# Side-chain changes in a minibinder against a phage tail assembly chaperone

The starting design is a 64-residue minibinder with three helices, the first two of which lie against the target. That target is a protein from Hyphomicrobiales annotated as phage tail assembly chaperone protein E, or 41 or 14.

Target sequence: MAAWEDGKFKFHFDYEIEAHGEKVKEFVLREPNGADVISVGNPVQFDPISDPPRVLVDDKRMAAMISRLADVPPSSVAKLKPKDLISLGWHLTPFFMPV

Starting binder sequence: MSRPERTMQEIFRIIADVEEAHKGSDRVWRLIQEIRQRAAKLLIQGKEKEARQALEDFLKKAAQ

Here is the predicted structure of the unmutated complex.
């Protein structure tokens, strides 16, 4: 189950990733704050040419945000399969939107 | 203590539950990419009813 509970989000994957010298099958993320955005940038942008504007996720910034929120090295985030990285990014996207 | 969910958080949570239930399905994965963009666009425009309708349509398609 991928859901926000008590300010934490557990994201599970069906393979092992090394983080801090240990093998894990989940990342546990805290909610982002303003300092996180100042540190790594806003990972959610909008394409103003589209009508209505298309949501664009900056994958570099989102990966850095994930690394920061989960307290795992960037190399660990890079080991996520592409679909898992994209899905995790979308779980975070509401925090960076005005709605 | 958690605060009440905003509409976008609720809609994306529902989409995530469908994604988990259909892990491995390329068809459902493509539908998920479409509904994420459509719902986000509608909610940014203040069109909550339309976003919820789009979600319901997605749920029907994903169940096929």
């Amino acid at each position: 189950m991928a859901a926000w509970e008590d300010g934490k989000f557990k994201f599970h994957f069906d393979y092992e990733i090394e983080a801090h010298g240990e093998k894990v099958k989940e990342f546990v993320l805290r909610e982002p704050n303003g300092a996180d955005v100042i540190s790594v940038g806003n990972p959610v942008q909008f394409d103003p040419i589209s009508d209505p504007p298309r949501v664009l996720v900056d994958d570099k910034r989102m990966a850095a945000m994930i690394s920061r929120l989960a307290d795992v090295p960037p190399s660990s985030v890079a080991k996520l399969k592409p679909k898992d990285l994209i899905s995790l990014g979308w779980h975070l996207t509401p925090f960076f939107m005005p709605v | 203590m958690s605060r009440p969910e905003r509409t976008m958080q609720e809609i994306f949570r529902i989409i995530a539950d469908v994604e988990e239930a259909h892990k491995g399905s390329d068809r459902v994965w493509r539908l998920i990419q479409e509904i994420r963009q459509r719902a986000a666009k509608l909610l940014i425009q203040g069109k909550e009813k339309e976003a919820r309708q789009a979600l319901e349509d997605f749920l029907k398609k994903a169940a096929q």

All structures and outcomes here are computed predictions, not laboratory measurements.

On the binder's first helix, M8, Q9 and F12 gather around target P94, and E19 hydrogen-bonds to target S87. The second helix runs from D26 and W29, both beside target K83, past target W90 to I44, which meets target F46 and M97.

Each design below alters the parent sequence, meaning the best binder so far. Residues belong to the binder unless marked as the target's.

## D to F at position 26

D26, early in the second helix, forms a salt bridge with target K83. Against the parent sequence, phenylalanine here likely loses on predicted binding.

The design has no reliable placement on the target. A plausible reason is that an uncharged ring cannot replace the carboxylate as the lysine's partner.

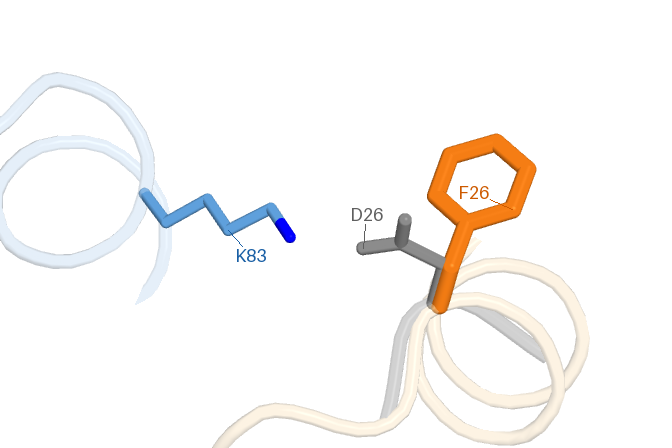
D to F at position 26, overlaid on the parent pose near target K83, with the old side chain gray, the new one orange and target residues blue. In every panel, a dashed line is a polar contact in that particular model; a bond that most other predictions lack is treated as absent in the text.

## F to L at position 12 and K to E at position 60

F12 rests against target W90 and P94, while K60, on the third helix, has no steady partner on the target. The prediction classifies this pair of changes as affinity-reducing.

No dependable complex emerges, so the effect of the smaller side chain cannot be separated from that of the charge reversal.

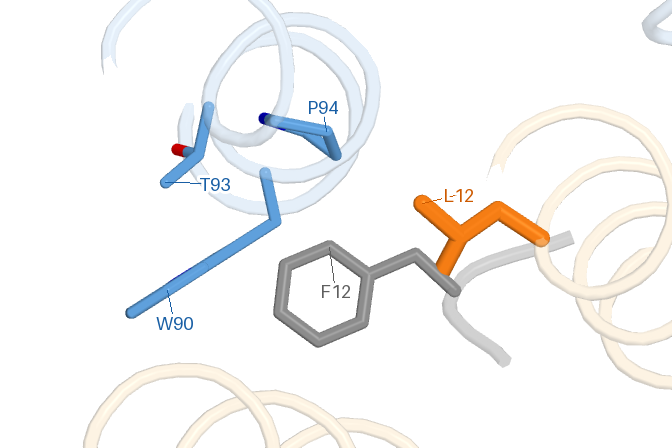
F to L at position 12, with target W90, T93 and P94.

## Q to R at position 9 and L to K at position 43

Q9 lies against target P94, and L43 grazes target V99. The variant with both changes probably binds worse, as modelled.

Its position on the target is uncertain. Two new positive charges may suit this largely nonpolar stretch poorly, though neither is tested alone.

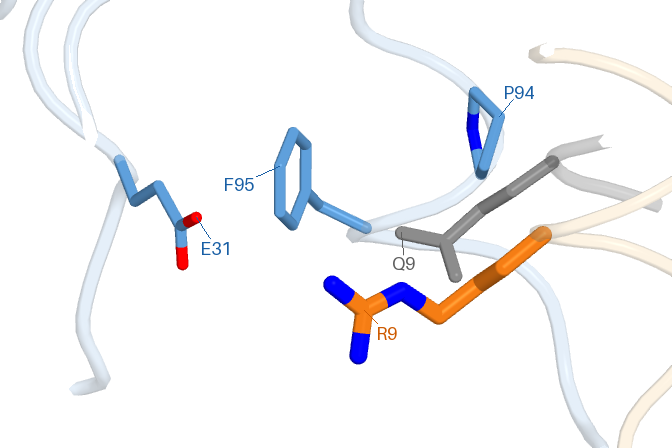
Q to R at position 9, with target E31, P94 and F95.

## Q to V at position 37

Q37, midway along the second helix, touches target R54, V55 and W90 and hydrogen-bonds to the backbone of target V55. The change to valine is predicted to hurt binding.

The resulting pose is unreliable. Valine is short and branches close to the backbone, so it may both fall short of these partners and weaken the helix.

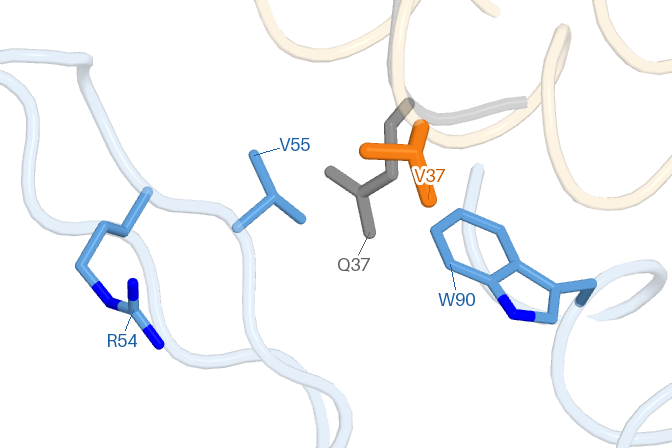
Q to V at position 37, with target R54, V55 and W90.

## D to E at position 17

D17, on the first helix, makes no lasting target contact. According to the prediction, the glutamate variant binds about as well as the parent sequence.

E17 keeps the charge and also finds no partner, which may explain the tie. Elsewhere, I44 gains target V99 and Q45 loses target P52. The change is not kept.

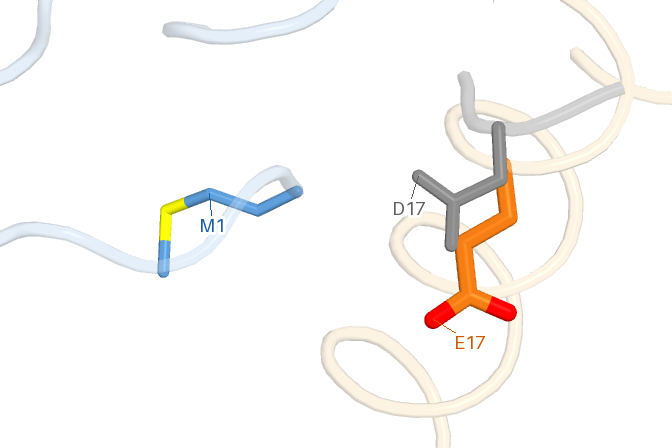
D to E at position 17, with target M1.

## F to L at position 12 and W to Y at position 29

F12 contacts target W90 and P94, while W29 covers target K83 and I86. The model estimates that changing both diminishes binding.

The binder cannot be placed with confidence. Shrinking a side chain on each contacting helix may remove too much nonpolar surface, but their shares are unknown.

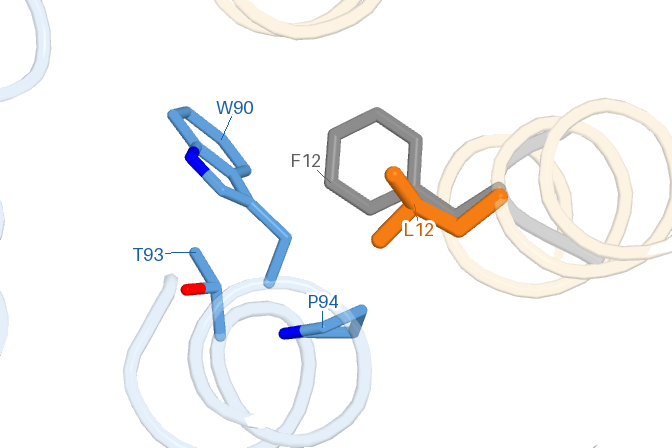
F to L at position 12, overlaid on the parent pose, with target W90, T93 and P94.

## R to P at position 36

R36 leans on target W90 from the second helix. In the prediction, proline here likely loses to the parent sequence.

No trustworthy pose results. Proline lacks the backbone NH that a helix needs and probably distorts this one. The starting design remains the parent sequence.

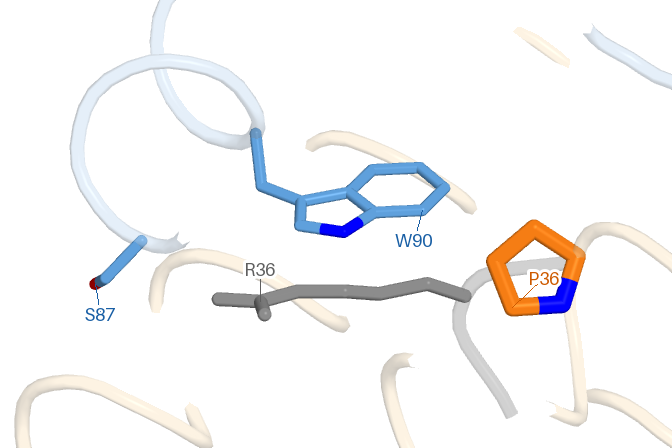
R to P at position 36, with target S87 and W90.

## E to Q at position 5

E5, near the start of the first helix, has no stable contact with the target. The change to glutamine is predicted to be strongly affinity-enhancing.

Q5 hydrogen-bonds to the backbone of target P94 and nestles against target P94 and V99. Its neutral amide can donate a hydrogen bond to a carbonyl, which a carboxylate cannot, and shedding the charge probably eases the approach to a nonpolar surface. M1 also gains target P94 and F95, Q9 reaches target W4, and K41 no longer sits close to the like charge of target R54. This design becomes the parent sequence.

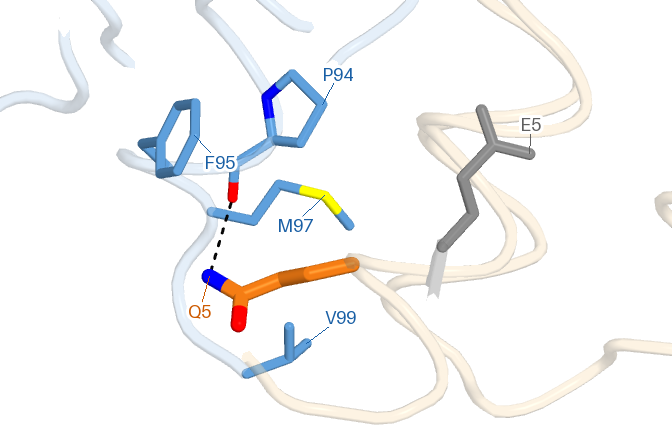
E to Q at position 5, with the old binder overlaid on the new pose beside target P94, F95, M97 and V99.

## F to L at position 12 and K to V at position 41

F12 sits against target W90 and P94, and K41 now touches target P52. The doubly changed variant probably binds better, according to the model.

L12 keeps both partners and adds target H91, V41 meets target F46, P53 and R54, and M8 gains target W90. Valine plausibly suits a nonpolar patch beside an arginine better than lysine does, though neither change is isolated. Leucine at position 12 also appears in two earlier losing designs, so the surrounding sequence seems to matter. Both changes join Q5 in the parent sequence.

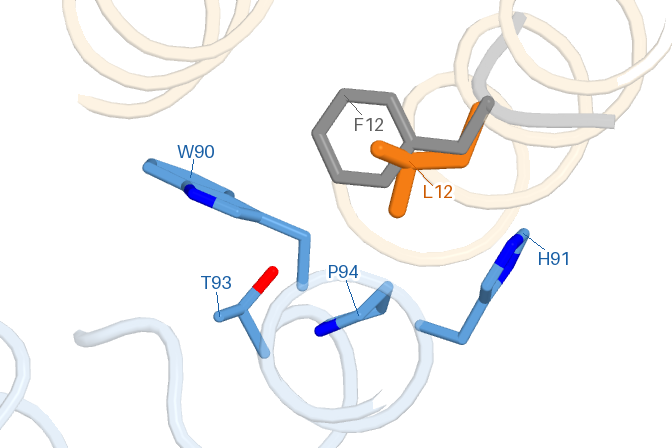
F to L at position 12, with target W90, H91, T93 and P94.

## Q to F at position 37

Q37 still spans target R54, V55 and W90, with its hydrogen bond to the target backbone. The change to phenylalanine is neutral for predicted binding.

F37 retains target V55 and W90 but gives up the bond and target R54. V41 loses target F46, while I44 gains target M97. The ring's broad surface may compensate in a way that valine's could not. The parent sequence stands.

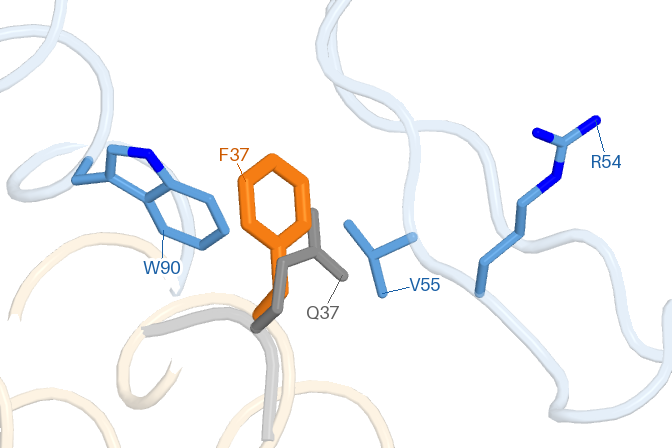
Q to F at position 37, with target R54, V55 and W90.

## Q to H at position 9 and A to M at position 40

Q9 contacts target W4 and P94, while A40 only brushes target V55, W90 and M97. The prediction puts this variant about level with the parent sequence.

H9 adds target F95, M40 reaches target W90, and M8 and I44 gain contacts near the target's C terminus. However, M1 leaves target P94 and F95, and Q5 loses its hydrogen bond. Gains and losses may cancel, and neither change is kept.

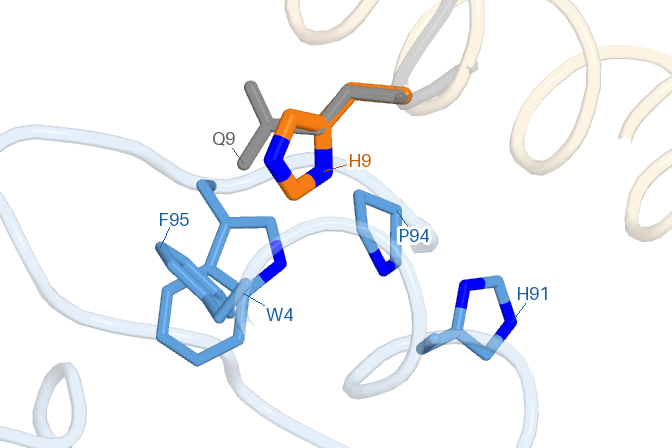
Q to H at position 9, with target W4, H91, P94 and F95.

## R to V at position 36 and Q to Y at position 37

R36 now hydrogen-bonds to target S87 as well as touching target W90, and Q37 bonds to the backbone of target V55. The model estimates weaker binding when both are replaced.

Both bonds disappear. V36 touches target W90, while Y37 hydrogen-bonds to that tryptophan and contacts target V55 and V57. W29, I32 and Q33 also gain target W90, but M8 loses it and Q5 lies less snugly on target P94. The added contacts apparently do not repay these losses.

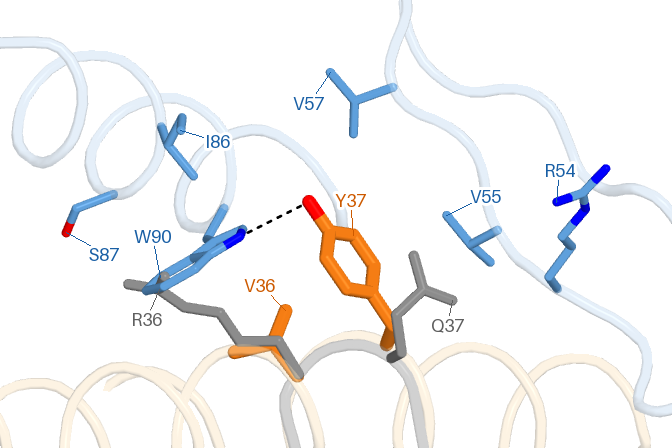
R to V at position 36 and Q to Y at position 37, with target R54, V55, V57, I86, S87 and W90.

## R to A at position 13

R13, on the first helix, touches target A3. Against the parent sequence, alanine likely ties on predicted binding.

A13 merely skims target A2, suggesting that this contact with the target's N terminus contributes little. The parent sequence keeps R13.

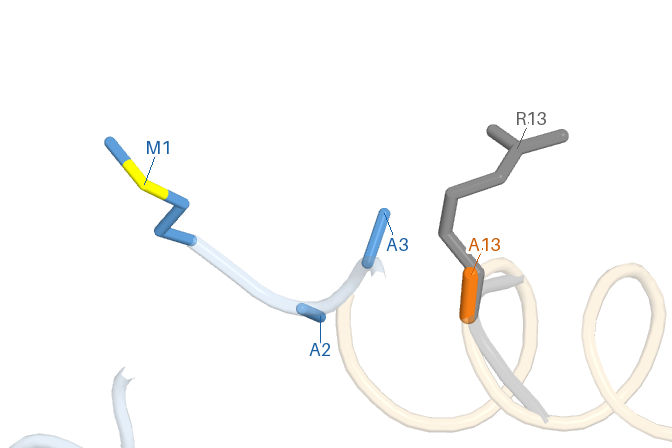
R to A at position 13, with target M1, A2 and A3.

## V to I at position 41 and L to F at position 43

V41 fits against target F46, P53 and R54, while L43 lightly touches target M97 and V99. The computed classification for these changes is affinity-reducing.

I41 keeps the same partners, and F43 stays marginal beside target V99. Target W90 gains binder A40 but loses binder M8. These contacts do not clearly explain the decline.

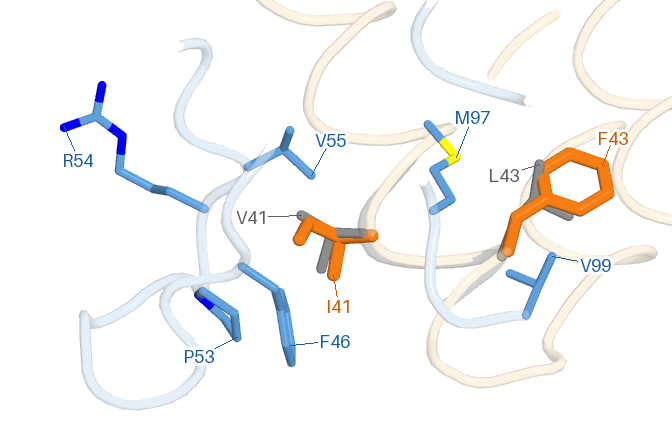
V to I at position 41 and L to F at position 43, with target F46, P53, R54, V55, M97 and V99.

## L to I at position 12

L12 lies among target W90, H91 and P94. As modelled, the isoleucine variant probably binds about equally well.

I12 holds target W90 and H91 but loses target P94, while Q5 gains a hydrogen bond to the backbone of target M97. Either aliphatic shape seems adequate, and leucine stays.

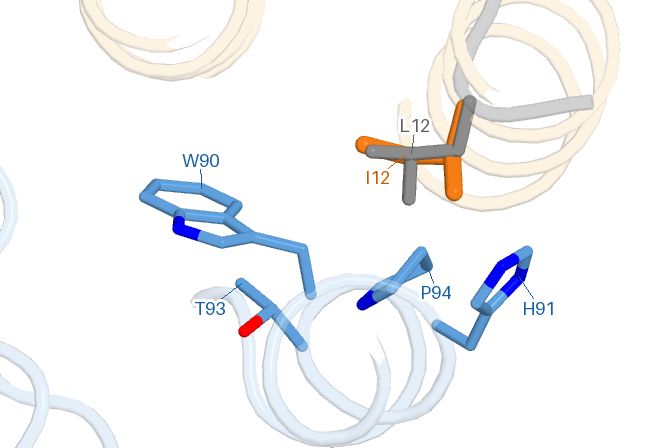
L to I at position 12, with target W90, H91, T93 and P94.

## R to A at position 13 and R to Y at position 36

R13 meets target A3, and R36 engages target S87 and W90. Changing both is predicted to be neutral for binding.

A13 makes only glancing contacts, but Y36 preserves the hydrogen bond to target S87 and the contact with target W90. Tyrosine apparently fills both of arginine's roles, which valine cannot do. Neither change is carried forward.

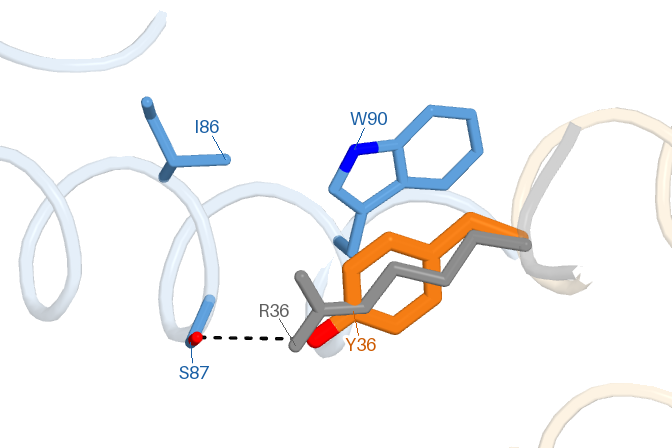
R to Y at position 36, with target I86, S87 and W90.

## Q to W at position 5 and V to F at position 41

Q5 bonds to target P94 and touches target V99, while V41 contacts target F46, P53 and R54. According to the prediction, this variant binds worse than the parent sequence.

W5 touches only target P94, without the bond, and F41 only target P53. M1 also loses target F95. The rings may be too bulky for these sites, and either could be responsible.

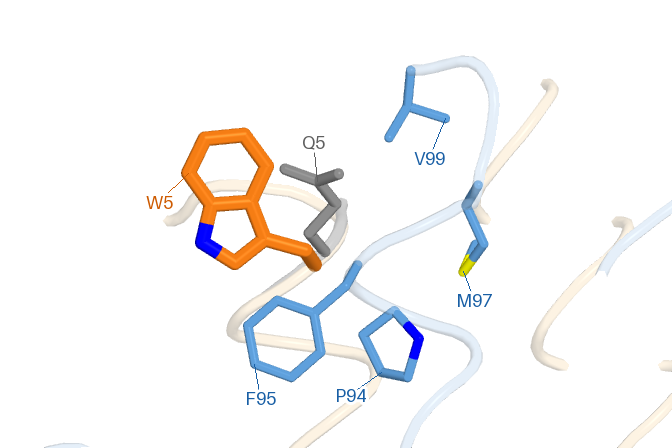
Q to W at position 5, with target P94, F95, M97 and V99.

## Q to L at position 9

Q9 rests against target W4 and P94. The model estimates that leucine leaves binding essentially unchanged.

L9 keeps only target P94, against which M1 and Q5 lose their close fit, while I44 gains target M97. The glutamine amide seems dispensable here, but the change is not kept.

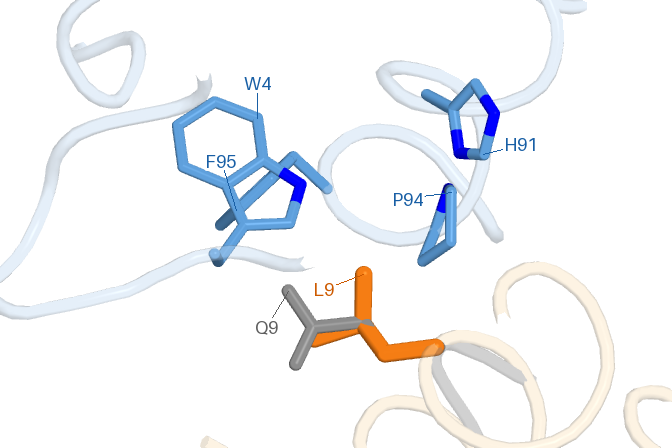
Q to L at position 9, with target W4, H91, P94 and F95.

## The resulting design and the target's preferences

The best design carries E to Q at position 5, F to L at position 12 and K to V at position 41. Its predicted binding is far better than that of the start, and its interface is modelled with confidence.

Final binder sequence: MSRPQRTMQEILRIIADVEEAHKGSDRVWRLIQEIRQRAAVLLIQGKEKEARQALEDFLKKAAQ

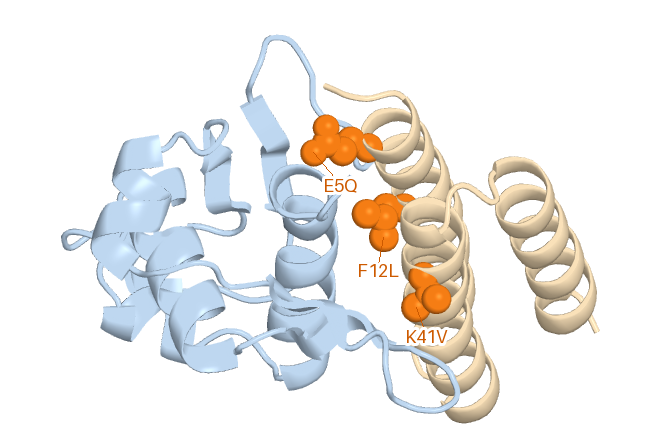
The whole final complex, with the target pale blue, the binder pale orange and side chains that differ from the start as orange spheres.

The predictions favor a binder that covers target W90 and P94 with nonpolar surface and places hydrogen bonds around them. On the first helix, the clearest preference is for neutral glutamine over glutamate at position 5. M8 and a leucine or isoleucine at position 12 supply the nonpolar contact, while positions 9, 13 and 17 allow some variety.

On the second helix, the predictions favor aspartate at position 26 opposite target K83, with W29 alongside, and arginine or tyrosine at position 36 to reach both target S87 and W90. Position 37 accepts glutamine or phenylalanine spanning target V55 and W90. A compact valine at position 41 joins I44 against target F46.

They disfavor proline at position 36, valine at position 37 and an aromatic ring in place of the salt bridge at position 26. Paired changes also argue against positive charges at positions 9 and 43, valine and tyrosine at 36 and 37, and extra bulk at position 41 together with 5 or 43.